The starting design was an 84-residue minibinder set against a bacterial endonuclease.

Target sequence: MRAYCVYIIASRSRVIYVGVTNDIVRRVDEHKRGLIPGFTTKYHVTRLVHFEQFANVRDAIAREKEIKGWGRARKIRLIEERNPVWEDLAHLWRGEPQRSS

Starting design: HNKKKLKKLKKRLKKYEKIYEEIVKRKLEKVESLSQEEIDRAIEFIQEFDPKEEDIPDALEEDNADEAEELLDEMEEVLKRNAQ

Structure prediction before any mutation:
């Protein structure tokens, strides 16, 4: 069963982008590598600061629309509820550097 | 002159946003359960349209009507490919 994610990425200066995806690891990598033409590449918006998982795609799309419709302050409150320091959460699955032995 | 052109471009943006919302609605309103392929195509459309839409407001703030018009043309193309 696939998980759908609504996610928020931010630049170091806290420019915010809200998106939805069926593959959060790949999508965040695409943002970080600058492979997505548009806003996020233009403003270097690559740090994953929030995400939510859904089993139902309609719920994910509805949530993404809801968050996109919020003002900046409300989006910030959502981020800071679980990530007050705006840490890049992508480090959780990118793993540790490979060790040479 | 720039104000009149920008007003027309903002109208186009709102028009395309409405068409986008109708396409998403149609992709998700099927009477029967959506297949995994249909779901993936809906997500792909959203991902393709969203990054372009975010660029239009910045172009209008930078007073760059030519860039805004190019982005709107790209949005129209995305909408045409996904109209069903």
């Amino acid at each position: 069963m696939r998980a759908y994610c609504v996610y928020i990425i931010a630049s170091r200066s806290r420019v915010i982008y809200v998106g939805v995806t069926n593959d959060i690891v790949r999508r965040v990598d695409e943002h970080k590598r600058g492979l997505i033409p548009g806003f996020t590449t233009k403003y270097h918006v690559t740090r994953l600061v929030h995400f939510e998982q859904f089993a139902n795609v309609r719920d994910a799309i509805a949530r993404e629309k809801e968050i996109k419709g919020w003002g900046r302050a409300r989006k910030i409150r959502l981020i800071e509820e679980r990530n007050p320091v705006w840490e890049d959460l992508a480090h959780l699955w990118r793993g540790e550097p490979q060790r040479s032995s | 002159h720039n104000k009149k052109k920008l007003k027309k471009l903002k109208k186009r943006l709102k028009k395309y946003e409405k068409i986008y919302e109708e396409i998403v609605k149609r992709k998700l309103e099927k009477v029967e359960s959506l297949s995994q392929e249909e779901i993936d195509r809906a997500i792909e459309f959203i991902q393709e349209f969203d990054p372009k839409e975010e660029d239009i407001p910045d172009a209008l703030e930078e007073d760059n009507a030519d860039e805004a018009e190019e982005l709107l043309d790209e949005m129209e193309e995305v909408l045409k490919r996904n109209a069903q």

The binder's second helix supplied most of the interface, running from target residues R2 and Y4, past V20 and Y17, to F39 and Y43. Its first helix met the target at R58, I61 and K65. All structures and binding effects described here were computed, and none was measured.

Put simply, Q to L at binder position 47 was predicted to loosen binding. This second-helix glutamine had hydrogen bonded to target T21 and lain against R27. Leucine has no polar group for such a side-chain bond, which may be why the variant could not be placed reliably on the target.

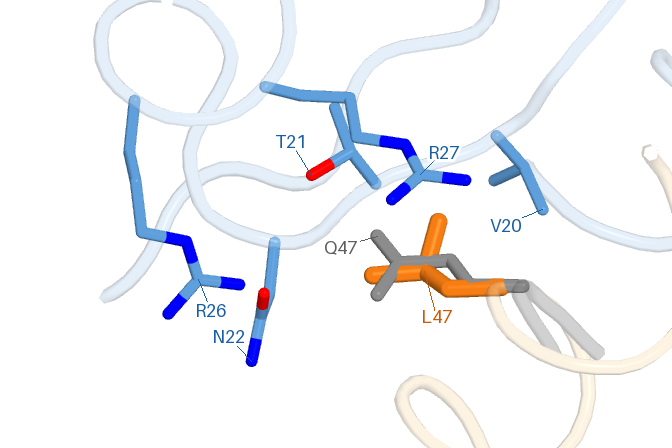
Q to L at position 47 near target V20, T21 and R27, with the old side chain gray, the new one orange and target residues blue. Each close-up shows one of several predicted models, with close polar atoms joined by dashes; a bond that most other predictions lack is treated as absent in the text.

When L to F at position 28, in the first helix, was evaluated, the predicted effect was neutral. Phenylalanine kept leucine's contact with target I61 and its backbone hydrogen bond to R58, and also reached V57. Binder E29 gained a backbone bond to target R58, but binder I43 and I46 lost touch with target V20, so gains and losses may have cancelled.

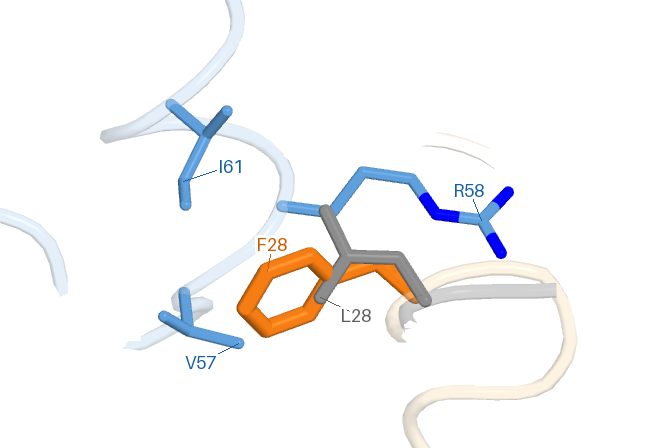
L to F at position 28, beside target V57, R58 and I61.

The variant with I to Y at position 46 was expected to bind less avidly than the baseline, still the starting design. Isoleucine had rested against target V20 and I61, whereas tyrosine yielded no dependable bound arrangement. Its large, hydroxyl-tipped ring probably fitted this aliphatic patch poorly.

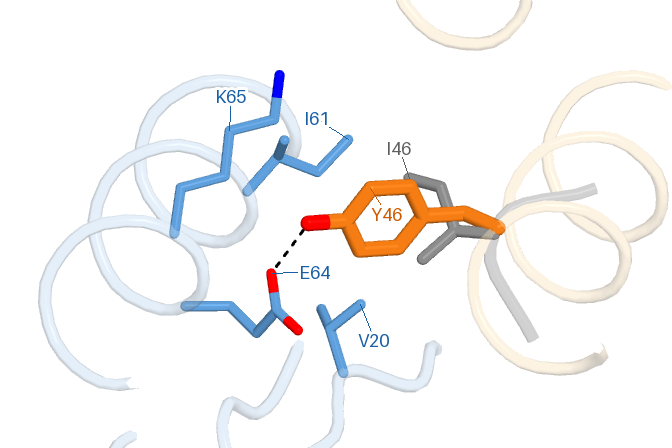
I to Y at position 46, with target V20, I61, E64 and K65.

For Q to R at position 47, the computed strength of binding shrank. The binder's placement became uncertain, leaving no contacts to compare. Arginine can donate hydrogen bonds, but it is longer than glutamine and would bring positive charge near target R27, either of which could have interfered.

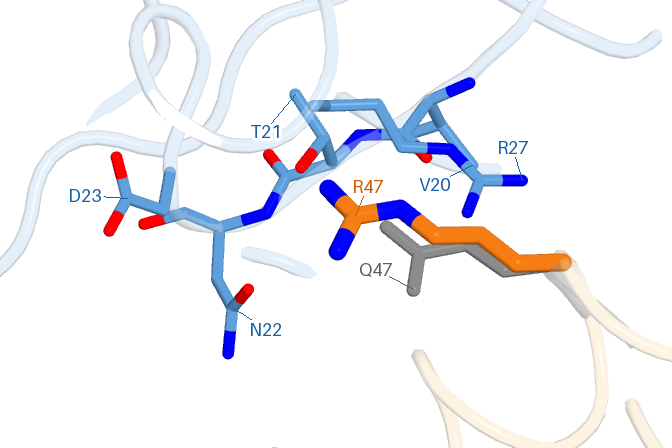
Q to R at position 47, laid onto the earlier design's pose beside target T21, D23 and R27.

On assessment, the binder with S to N at position 33 was predicted to perform like the baseline. Neither side chain at this first-helix site made lasting contact with the target, so there was apparently little to gain or lose.

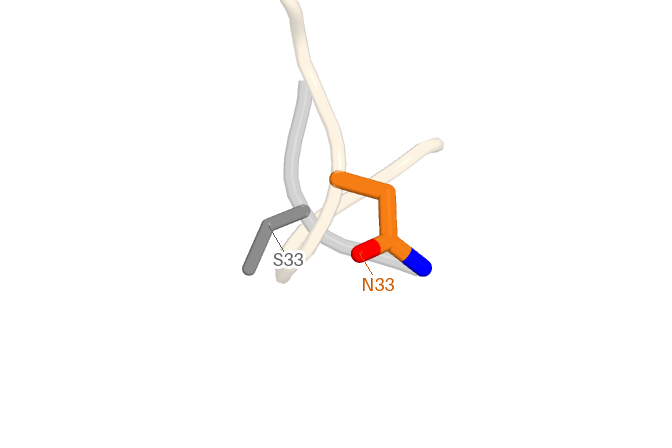
S to N at position 33, with no target residue near enough to draw.

Once D to R at position 50 was in the sequence, predicted affinity was higher. Aspartate, on the second helix, had held a negative charge close to target E64. Arginine formed a salt bridge with that residue while still lying against target Y17 and K68, and binder E21 settled against target K65. Turning repulsion into attraction seemingly outweighed the new like charge near K68. This variant became the baseline.

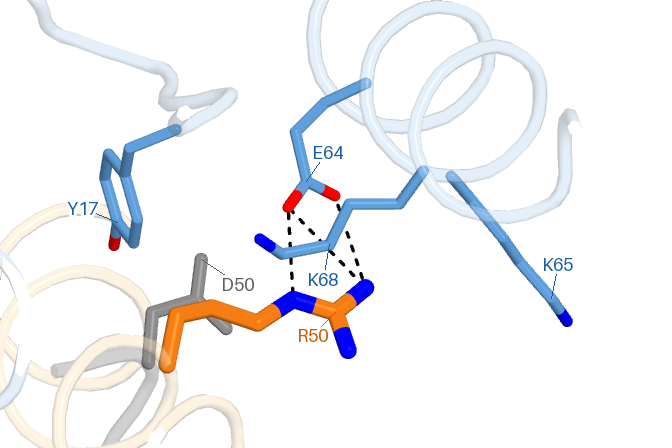
D to R at position 50, among target Y17, E64 and K68.

In short, R to Y at position 50 weakened the modelled grip. Tyrosine touched target K68 but gave up the E64 salt bridge and the Y17 contact, and binder Q47 and P51 lost interactions too. The site appeared to reward positive charge over bulk alone, and arginine stayed.

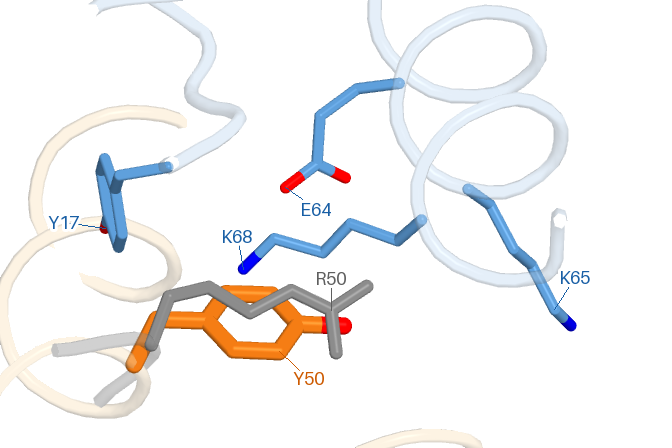
R to Y at position 50, among target Y17, E64 and K68.

K to W at position 52 was evaluated, and the prediction was unfavorable. Lysine had only grazed target P37, and tryptophan found no steady partner. The cost may have been indirect: binder P51 slipped off target Y17 and I36, and binder Q47 lost its backbone hydrogen bond to target R27.

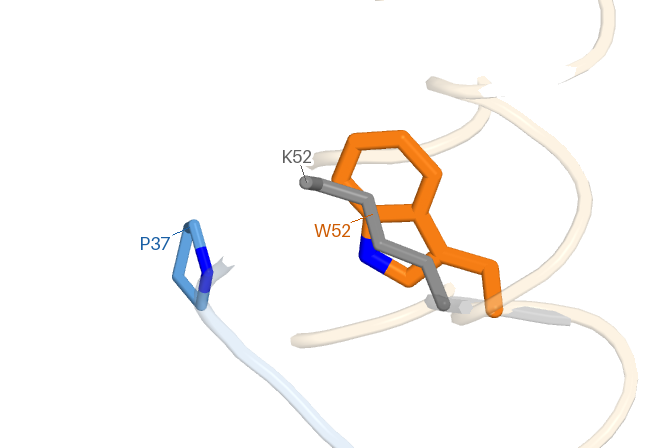
K to W at position 52, near target P37.

The variant with I to H at position 43 was predicted to bind far less avidly than the baseline. Isoleucine had nestled among target Y4, T21, N22 and V57, and with histidine no convincing complex emerged. A flat, polar ring was presumably a poor substitute for a branched hydrocarbon in such close quarters.

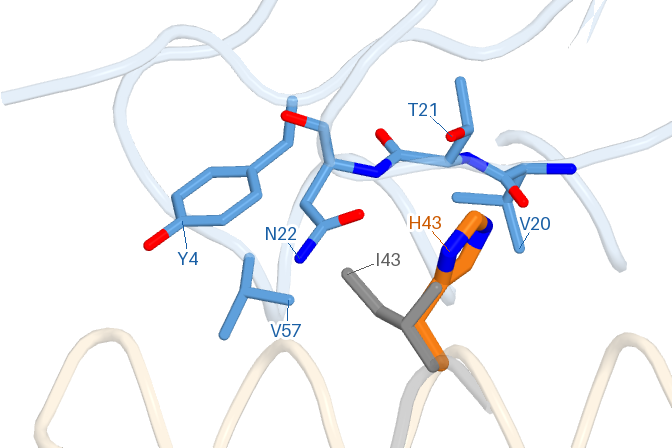
I to H at position 43, laid onto the earlier design's pose among target Y4, T21, N22 and V57.

For L to D at position 28, modelled binding strength fell sharply. Leucine had covered target I61, while the aspartate variant had no well-defined position on the target. Since phenylalanine had been tolerated, the likely fault was putting a short, charged group where nonpolar surface was needed.

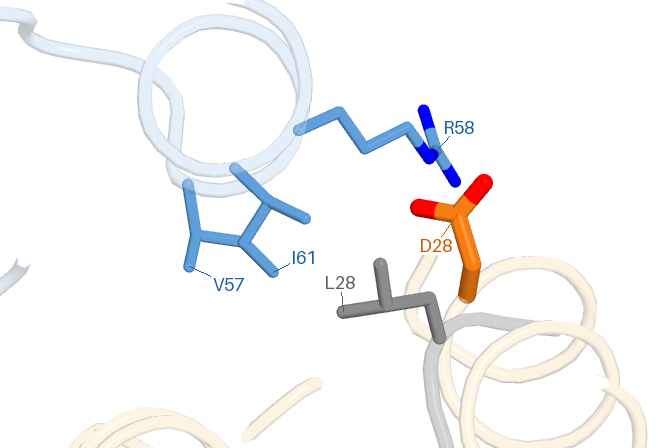
L to D at position 28, beside target V57, R58 and I61.

When P to Q at position 51 was assessed, the binder was predicted to outperform the baseline by a wide margin. Proline had touched target Y17 and I36 and shared a main-chain hydrogen bond with F39. Glutamine kept the Y17 and I36 contacts, leaned on T40, and hydrogen bonded to the backbone of F39 and T40 and to the T40 side chain. This network, perhaps helped by relieving the helix of a proline, seemed to outweigh the loss of binder Q47's bonds to target T21 and R27 and of binder E21's packing against target K65. The mutation joined R50 in the baseline.

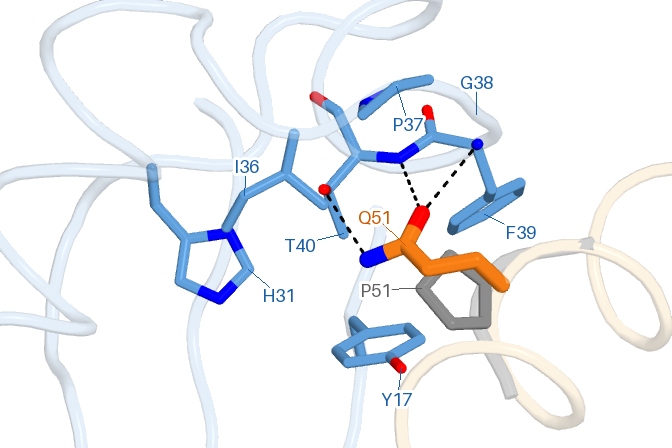
P to Q at position 51, with target Y17, I36, F39 and T40.

With Q to Y at position 47 in place, computed affinity was lower. In this baseline, glutamine had hydrogen bonded to the backbone of target V20. Tyrosine lost that bond, though it spread across target Y17, R27, H31 and I36, and binder E44 gained a salt bridge to target R27. Broader contact apparently could not replace a well-placed amide.

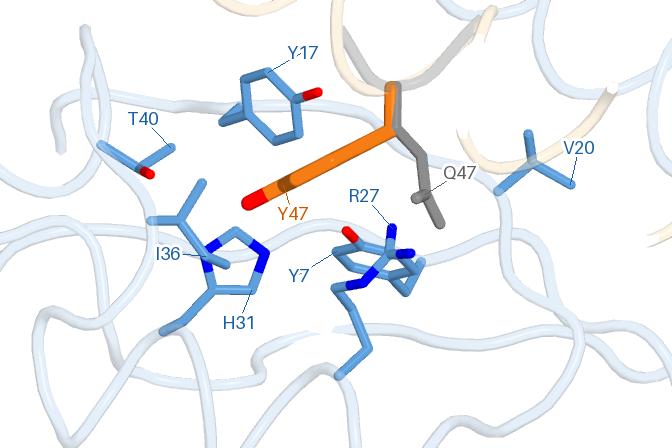
Q to Y at position 47, with target Y17, V20, R27, H31 and I36.

Put simply, E to Q at position 54 left predicted binding about as tight as before. Both side chains lay against target Y17 and F39. The salt bridge to target K68 became a hydrogen bond, and a bond to the backbone of target I16 appeared, evidently an even exchange. The baseline kept glutamate.

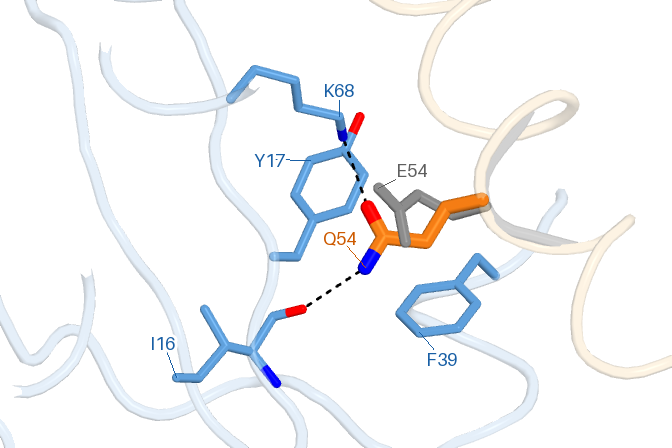
E to Q at position 54, with target I16, Y17, F39 and K68.

D to N at position 40 was evaluated, and the computed verdict was neutral. Acid and amide both hydrogen bonded to target N22, suggesting that the charge was dispensable. Aspartate remained.

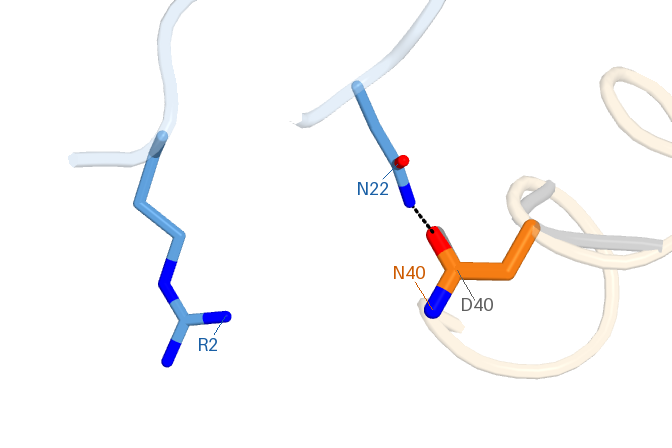
D to N at position 40, near target R2 and N22.

The variant with P to E at position 57 was expected to bind more avidly than the baseline. Neither residue held a steady contact with the target, and although binder E21 regained its packing against target K65, the contacts did not clearly explain the gain. Proline lacks the backbone hydrogen that helices use for bonding, so replacing it may have steadied the second helix. The mutation was carried forward.

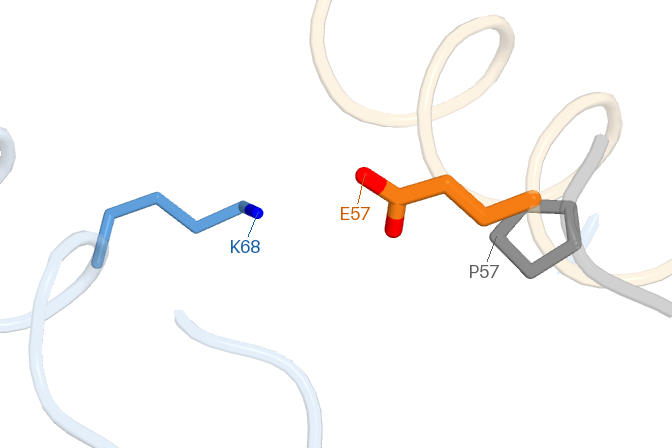
P to E at position 57, with target K68.

For E to A at position 54, the predicted strength of binding persisted. Alanine still touched target Y17 and F39 but could not bridge to K68, and binder I43 and R50 shed some packing. A new salt bridge between binder E62 and target K42 may have compensated. The baseline was unchanged.

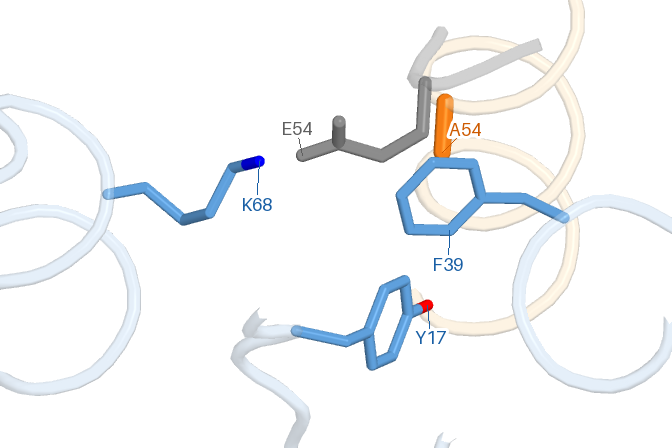
E to A at position 54, with target Y17, F39 and K68.

The best design combined D to R at position 50, P to Q at position 51 and P to E at position 57. Its interface was modelled with confidence, and it was predicted to bind far better than the starting design.

Final design: HNKKKLKKLKKRLKKYEKIYEEIVKRKLEKVESLSQEEIDRAIEFIQEFRQKEEDIEDALEEDNADEAEELLDEMEEVLKRNAQ

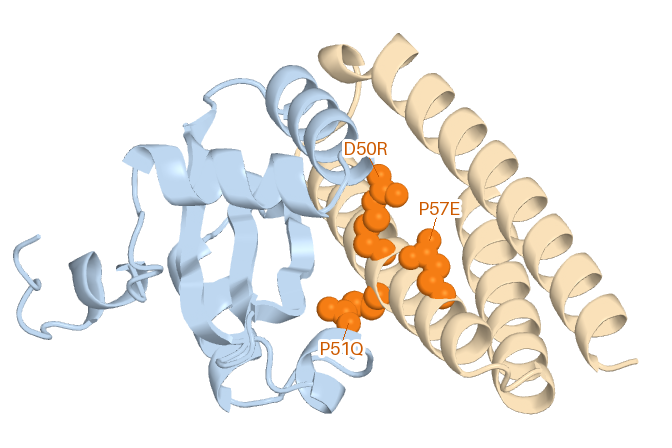
The whole final complex, with the target pale blue, the binder pale orange and side chains that differ from the start as orange spheres.

Against this target, the predictions favored nonpolar side chains facing the surface around its V20, V57 and I61: leucine or phenylalanine at binder position 28, and isoleucine at 43 and 46. Further along the second helix, they favored specific polar partners, with glutamine at 47 bonding to the backbone of target V20, arginine at 50 pairing with target E64, and glutamine at 51 engaging target F39 and T40. Binder positions 33, 40 and 54 tolerated the mutations tried. The choices to avoid most, by prediction, were aspartate at 28, histidine at 43 and proline at 51, followed by tyrosine at 46, leucine, arginine or tyrosine at 47, aspartate or tyrosine at 50, tryptophan at 52, and proline in place of glutamate at 57.